# Designing a minibinder against the ribonuclease VapC

The chosen site on the bacterial ribonuclease VapC mixes greasy side chains with charged ones. A binder must cover the former, shielding them from water, without stranding the latter away from polar partners.

Target sequence: MANTAIHLDTCFLIRALVPGTEQDRRLRQWLREGQPLCMTSIAWTEFLCGPLKPEELVLAEQIVTVRIDYSEQDARRAAEFFNATGRRRGTLADCMIAASARERGAALVTMNVQDFQCFESFGLKLA

Starting binder, 63 residues: NEELRRRYREIISIAREVMLALAEAIDGDDGLSEEEKEEIFDKMYDLFRMFLKIIAEAVERQQ

Predicted starting complex, target first:
Amino acid sequence: MANTAIHLDTCFLIRALVPGTEQDRRLRQWLREGQPLCMTSIAWTEFLCGPLKPEELVLAEQIVTVRIDYSEQDARRAAEFFNATGRRRGTLADCMIAASARERGAALVTMNVQDFQCFESFGLKLA
Amino acid sequence: NEELRRRYREIISIAREVMLALAEAIDGDDGLSEEEKEEIFDKMYDLFRMFLKIIAEAVERQQ
């Protein structure tokens, strides 16, 4: 049975590291099931820019085992998303994250579903 | 201390591998309910988090 790859956004990972949250429960379930957890380099960069305790950084490094490089094809898709959804500069990172997931047929897991819903008509899967 | 940091990284990697290998073995155990599998994994994951915190505090004291 083919599993859809899981891409996490930054805010989801931050909440998942807080014990007792819904995101923590979902993350533990994926780990127990052996599901590989992925992040684009854009989302990973945003995560690293936050105030992190050393143990949080190490934990995230051990959990997010697939960190995805941003490709030329991702850049072209992100530009298509950006141009099709209003060219708002505050949304460029979201377009890049969505494009990376879309190009790989992955499901994006986010706390900000409203910010990504516009990409579903272009083939983005949201989990 | 580069050698000490390398040993910490190695130990952390081994601990992660053990946790995940046990999770896989537990998942395949038909004698456990899904609730029991979840509880066992939660304890292993919490132990791993505590271990990482102890390591982080030990590294901080070396500064």

Nothing here is measured in a laboratory: every structure and outcome is a computer prediction. Each variant makes its swaps in the binder that is the running best at the time.

## p.Phe41Tyr

Phe41, in the binder's second helix, rests against target Arg28, Leu31 and Arg32. With this swap, predicted affinity is diminished versus the running best, here the starting design. Tyrosine keeps only Arg32, suggesting that its hydroxyl suits this partly greasy spot poorly.

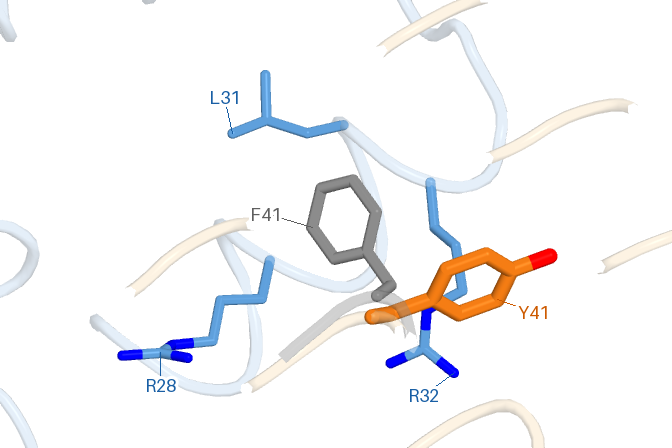
p.Phe41Tyr beside target Arg28, Leu31 and Arg32, with the old side chain gray, the new one orange and the target blue. The close-ups each come from a single predicted structure, whose polar contacts are dashed; the discussion ignores those that don't recur across predictions.

## p.Asp42Leu + p.Asp46Ile

Both second-helix aspartates form salt bridges with target Arg28. When they are swapped, affinity will probably fall steeply. No reliable binding arrangement emerges. Hydrocarbon side chains cannot balance arginine's charge, a likely cause, though the two losses cannot be weighed separately.

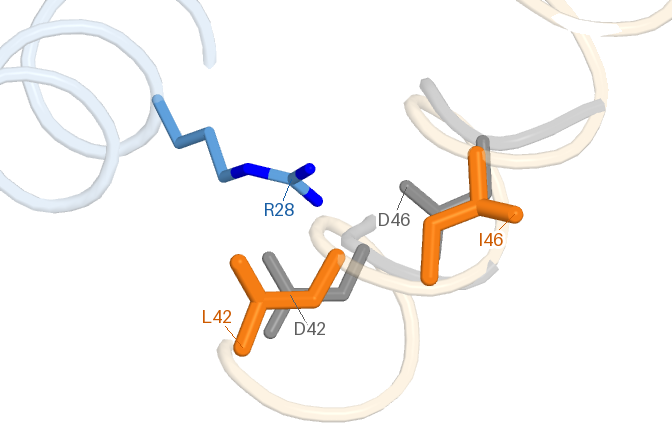
p.Asp42Leu + p.Asp46Ile near target Arg28, with the variant overlaid on the earlier design's pose.

## p.Glu38Pro + p.Tyr45Ile

In the second helix, Glu38 touches target Arg32, while Tyr45 spans target Arg28, Leu31, Leu59 and Ile63. This form is predicted to perform far worse than the running best. Its placement on the target is uncertain. Proline may disturb the helix and isoleucine lacks the ring's reach; either could be responsible.

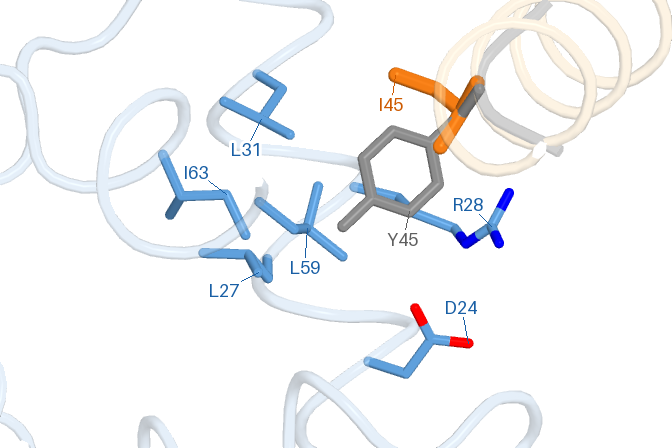
p.Tyr45Ile amid target Asp24, Leu27, Arg28, Leu31, Leu59 and Ile63.

## p.Ile12Ser + p.Asp42Glu

First-helix Ile12 touches target Val58 and Gln62, and Asp42 pairs with target Arg28. Predicted affinity is roughly retained, so the running best stands. Ser12 keeps only Gln62, while Glu42 preserves the salt bridge. New contacts may compensate, including binder Tyr8 with target Val58 and binder Arg9 with target Glu61.

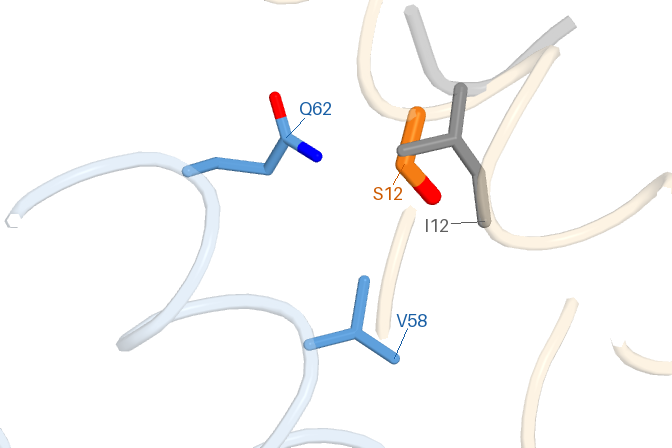
p.Ile12Ser beside target Val58 and Gln62.

## p.Val18Ala

Val18, in the first helix, has no lasting contact with the target. After the swap, affinity will probably stay put. Alanine makes none either, which may explain the tolerance. The starting design remains the running best.

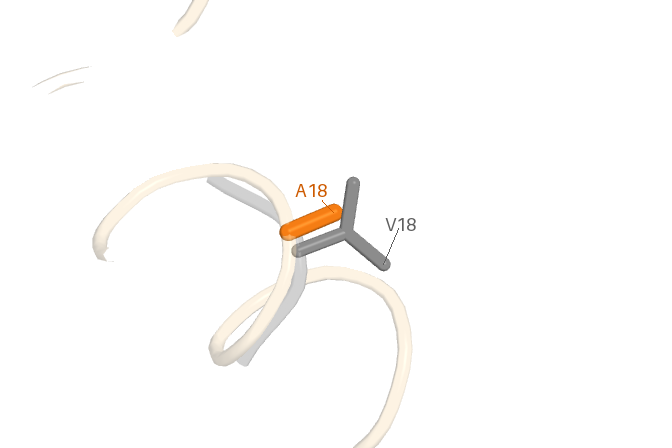
p.Val18Ala, with no target residue near enough to draw.

## p.Glu38Ile + p.Leu52Ile

Glu38 lies against target Arg32, and Leu52, further along the second helix, against target Val58 and Leu59. This form is predicted to perform better and becomes the running best. Ile38 still meets Arg32, while Ile52 adds target Glu55 to its neighbors. Arginine and glutamate both have hydrocarbon stems that isoleucine could cover, but neither swap can be credited alone.

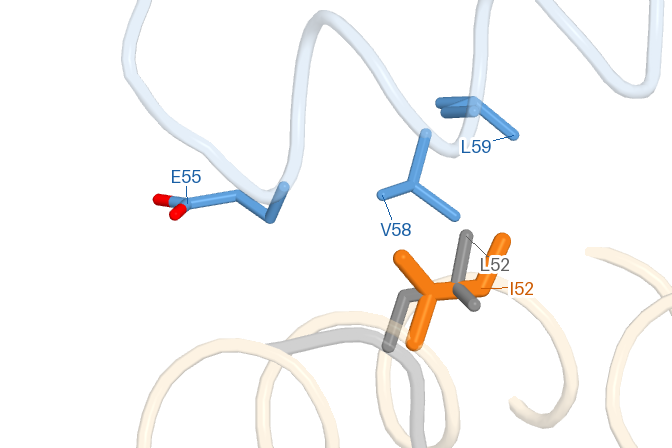
p.Leu52Ile beside target Glu55, Val58 and Leu59.

## p.Ile38Glu + p.Asp42Glu

Ile38 rests on target Arg32, and Asp42 bridges to target Arg28. Predicted affinity is diminished versus the running best. Each glutamate only grazes its arginine, suggesting that opposite charge is insufficient without good placement. Since p.Asp42Glu was tolerated in an earlier pairing, losing Ile38 may matter, although this variant does not isolate it.

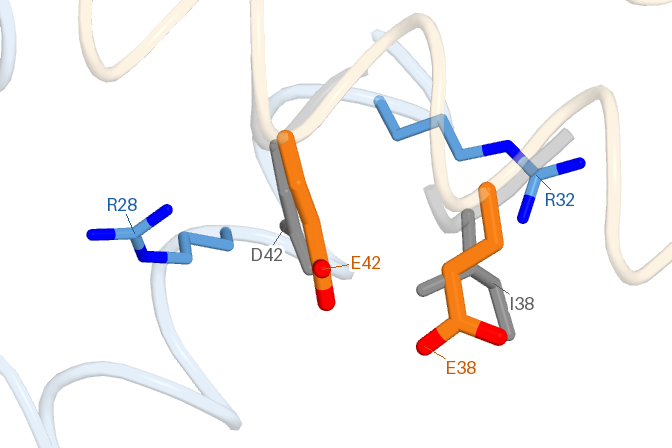
p.Ile38Glu + p.Asp42Glu near target Arg28 and Arg32.

## p.Arg9Met + p.Tyr45Trp

In the running best, first-helix Arg9 forms a salt bridge with target Glu61, and Tyr45 touches target Arg28 and Leu31. With both swapped, affinity will probably decrease. Met9 touches target Val58, and Trp45 extends to target Leu59 and Ile63. However, the Glu61 bridge disappears and binder Arg49 sits near the like-charged target Arg28. These costs may outweigh the added packing.

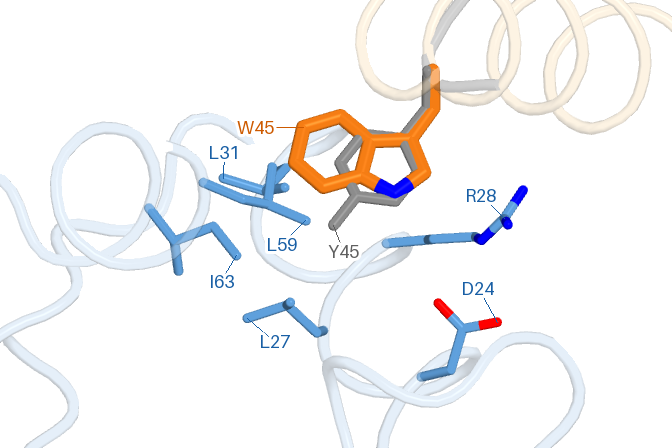
p.Tyr45Trp amid target Asp24, Leu27, Arg28, Leu31, Leu59 and Ile63.

## p.Phe41His

Phe41 still covers target Arg28, Leu31 and Arg32. The histidine form is predicted to perform worse than the running best. Like tyrosine, it retains only Arg32. One substitute is larger and the other smaller, so their shared polarity is a plausible explanation.

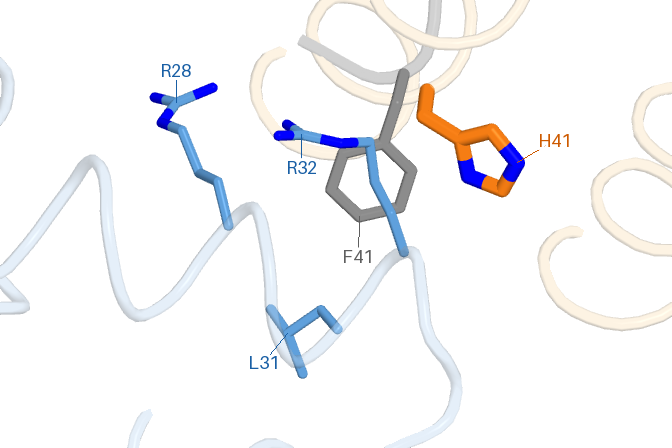
p.Phe41His beside target Arg28, Leu31 and Arg32.

## p.Ser13Leu

First-helix Ser13 just brushes target Gln62. Predicted affinity is about that of the running best, which stands. Leucine makes equally little contact, so its extra greasy surface apparently finds nothing to cover.

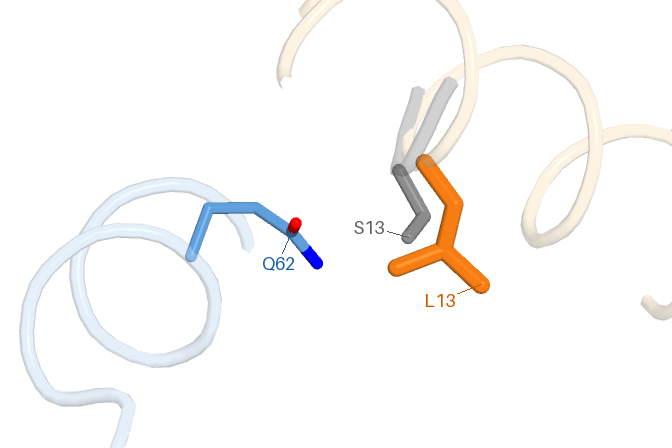
p.Ser13Leu near target Gln62.

## p.Ala56Val

Ala56, late in the second helix, touches target Pro54 and Glu55. With valine there, affinity will probably increase, making this variant the running best. Valine keeps both neighbors and reaches target Val58, which binder Tyr8 now touches too. The extra methyl groups likely fill space against this nonpolar patch, even though binder Glu57 now lies near the like-charged target Glu55.

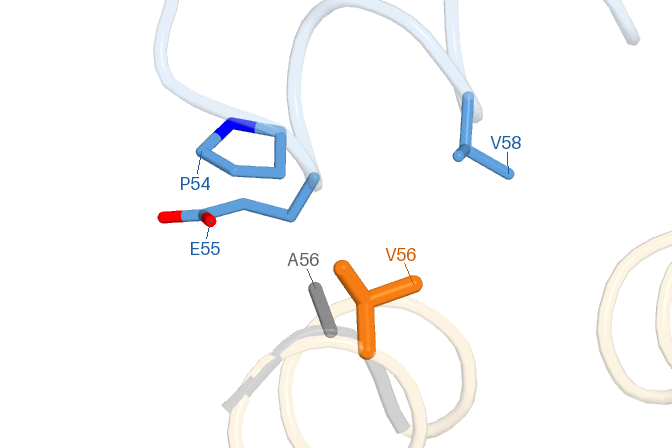
p.Ala56Val beside target Pro54, Glu55 and Val58.

## p.Ile11Leu + p.Phe41His

First-helix Ile11 makes no persistent target contact, whereas Phe41 meets target Arg28, Leu31 and Arg32. This form is predicted to perform worse than the running best. Leu11 stays out of contact, and His41 again keeps only Arg32. Histidine is the likelier cause, having lowered predicted affinity on its own.

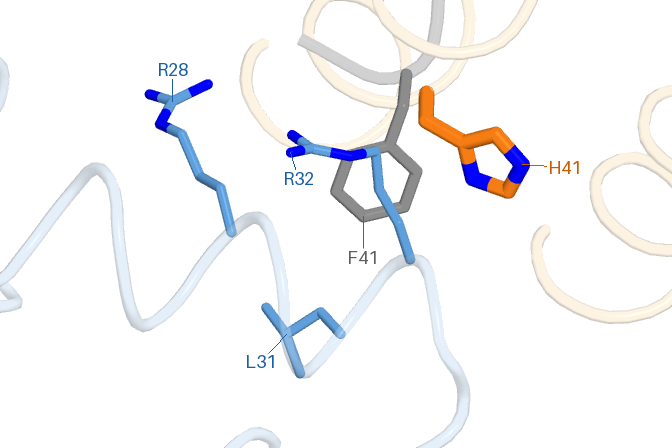
p.Phe41His, from the double variant, beside target Arg28, Leu31 and Arg32.

## p.Arg16Phe

First-helix Arg16 lies against target Gln62 and hydrogen-bonds to it. Predicted affinity is essentially retained, and the running best stands. Phenylalanine keeps the packing without the hydrogen bond, suggesting that the bond is dispensable or that the ring makes up for it.

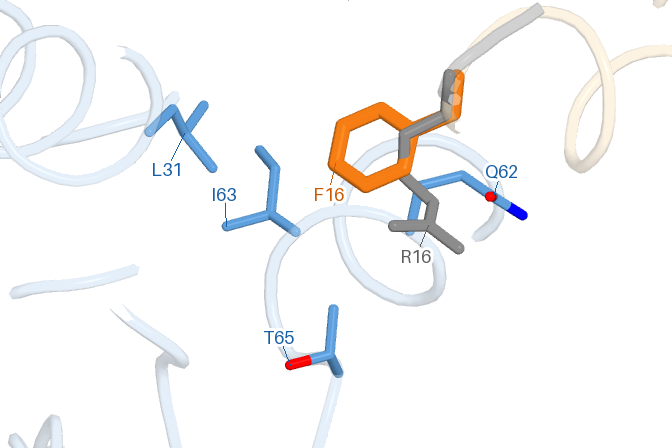
p.Arg16Phe near target Leu31, Gln62, Ile63 and Thr65.

## p.Tyr45Phe + p.Glu57Asp

Tyr45 touches target Arg28 and Leu31, while second-helix Glu57 sits near target Glu55. With these swaps, affinity will probably stay put, so neither is carried forward. Phe45 keeps the same partners, implying that the hydroxyl adds little. Asp57 is still negative and presumably leaves any repulsion in place.

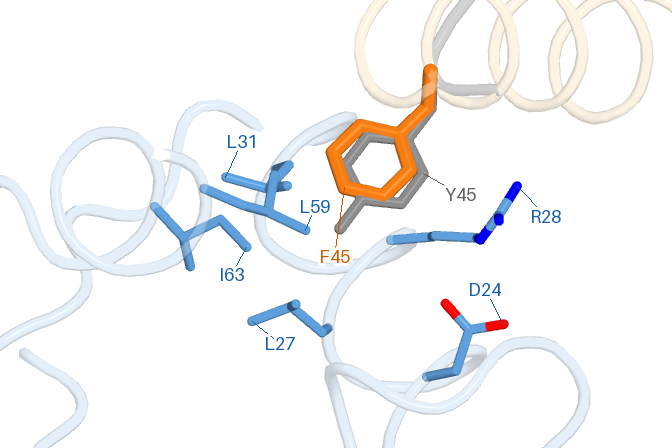
p.Tyr45Phe amid target Asp24, Leu27, Arg28, Leu31, Leu59 and Ile63.

## p.Ser13Thr + p.Phe48Ile

Ser13 skims target Gln62, and second-helix Phe48 sits against target Leu59 and Gln62. This form is predicted to perform worse than the running best. Thr13 gains a hydrogen bond to Gln62, but Ile48 loses steady contact with the target. The shorter side chain probably leaves a gap that the new bond cannot repay.

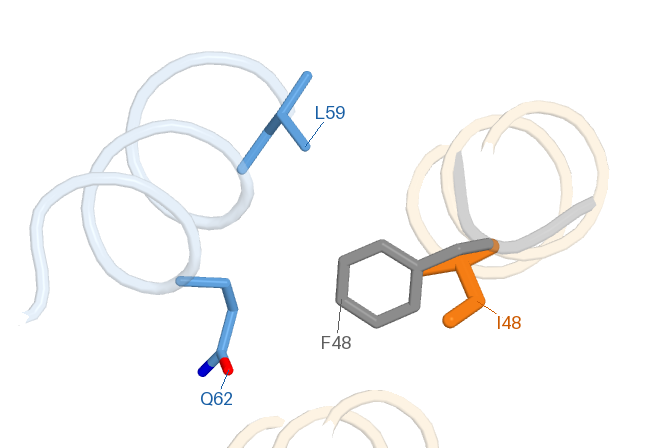
p.Phe48Ile near target Leu59 and Gln62.

## p.Arg16Glu + p.Asp42Glu

Arg16 hydrogen-bonds to target Gln62, and Asp42 holds target Arg28 through a salt bridge and a backbone hydrogen bond. Predicted affinity is greatly diminished versus the running best. Glu16 still touches Gln62 and Glu42 keeps the bridge, but both hydrogen bonds vanish. The contacts do not fully explain so large a drop. Since phenylalanine was tolerated at position 16, a negative charge there may be unwelcome, though Glu42 could share the blame.

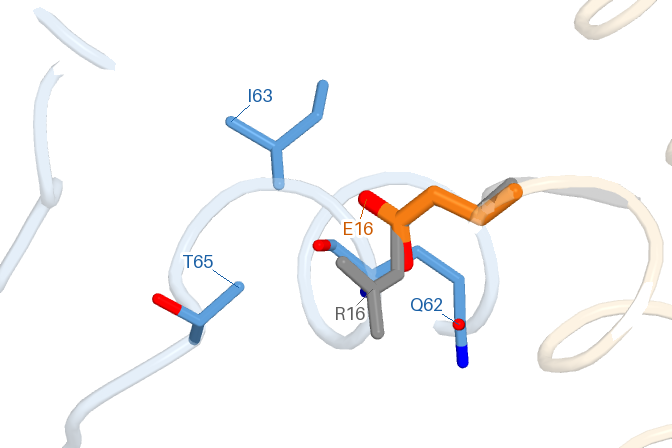
p.Arg16Glu near target Gln62, Ile63 and Thr65.

## The final design

The best design overall carries p.Glu38Ile + p.Leu52Ile + p.Ala56Val. It is predicted to bind better than the starting design, and its interface is modelled with confidence.

Final sequence: NEELRRRYREIISIAREVMLALAEAIDGDDGLSEEEKIEIFDKMYDLFRMFIKIIVEAVERQQ

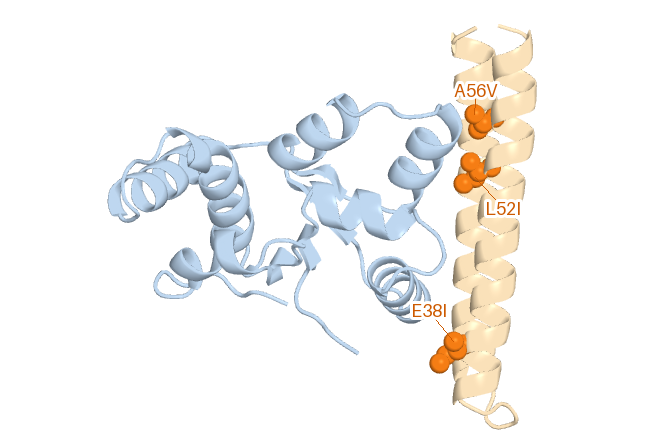
The final complex, with the target pale blue, the binder pale orange and the side chains changed from the start as orange spheres.

## What the predictions favor

The binder's second helix carries most of the interface. Against target Arg28, Leu31 and Arg32, the predictions favor phenylalanine at binder position 41, tyrosine or phenylalanine at 45, and acids at 42 and 46 to pair with Arg28. Aspartate is the safer choice at 42.

On the target's stretch from Pro54 to Gln62, they favor nonpolar side chains of suitable reach: binder Phe48, Ile52 and Val56. Ile52 is supported only jointly with Ile38, which covers target Arg32. Binder Arg49, never swapped, hydrogen-bonds to the backbone of target Leu17. From the first helix, Arg9 pairs with target Glu61, and position 16 accepts arginine or phenylalanine against target Gln62.

The predictions argue against polar rings at binder position 41 and against removing both acids facing Arg28. Less certainly, because they come from paired swaps, they discourage proline at 38, isoleucine at 45 or 48, glutamate at 16, and methionine at 9 combined with tryptophan at 45.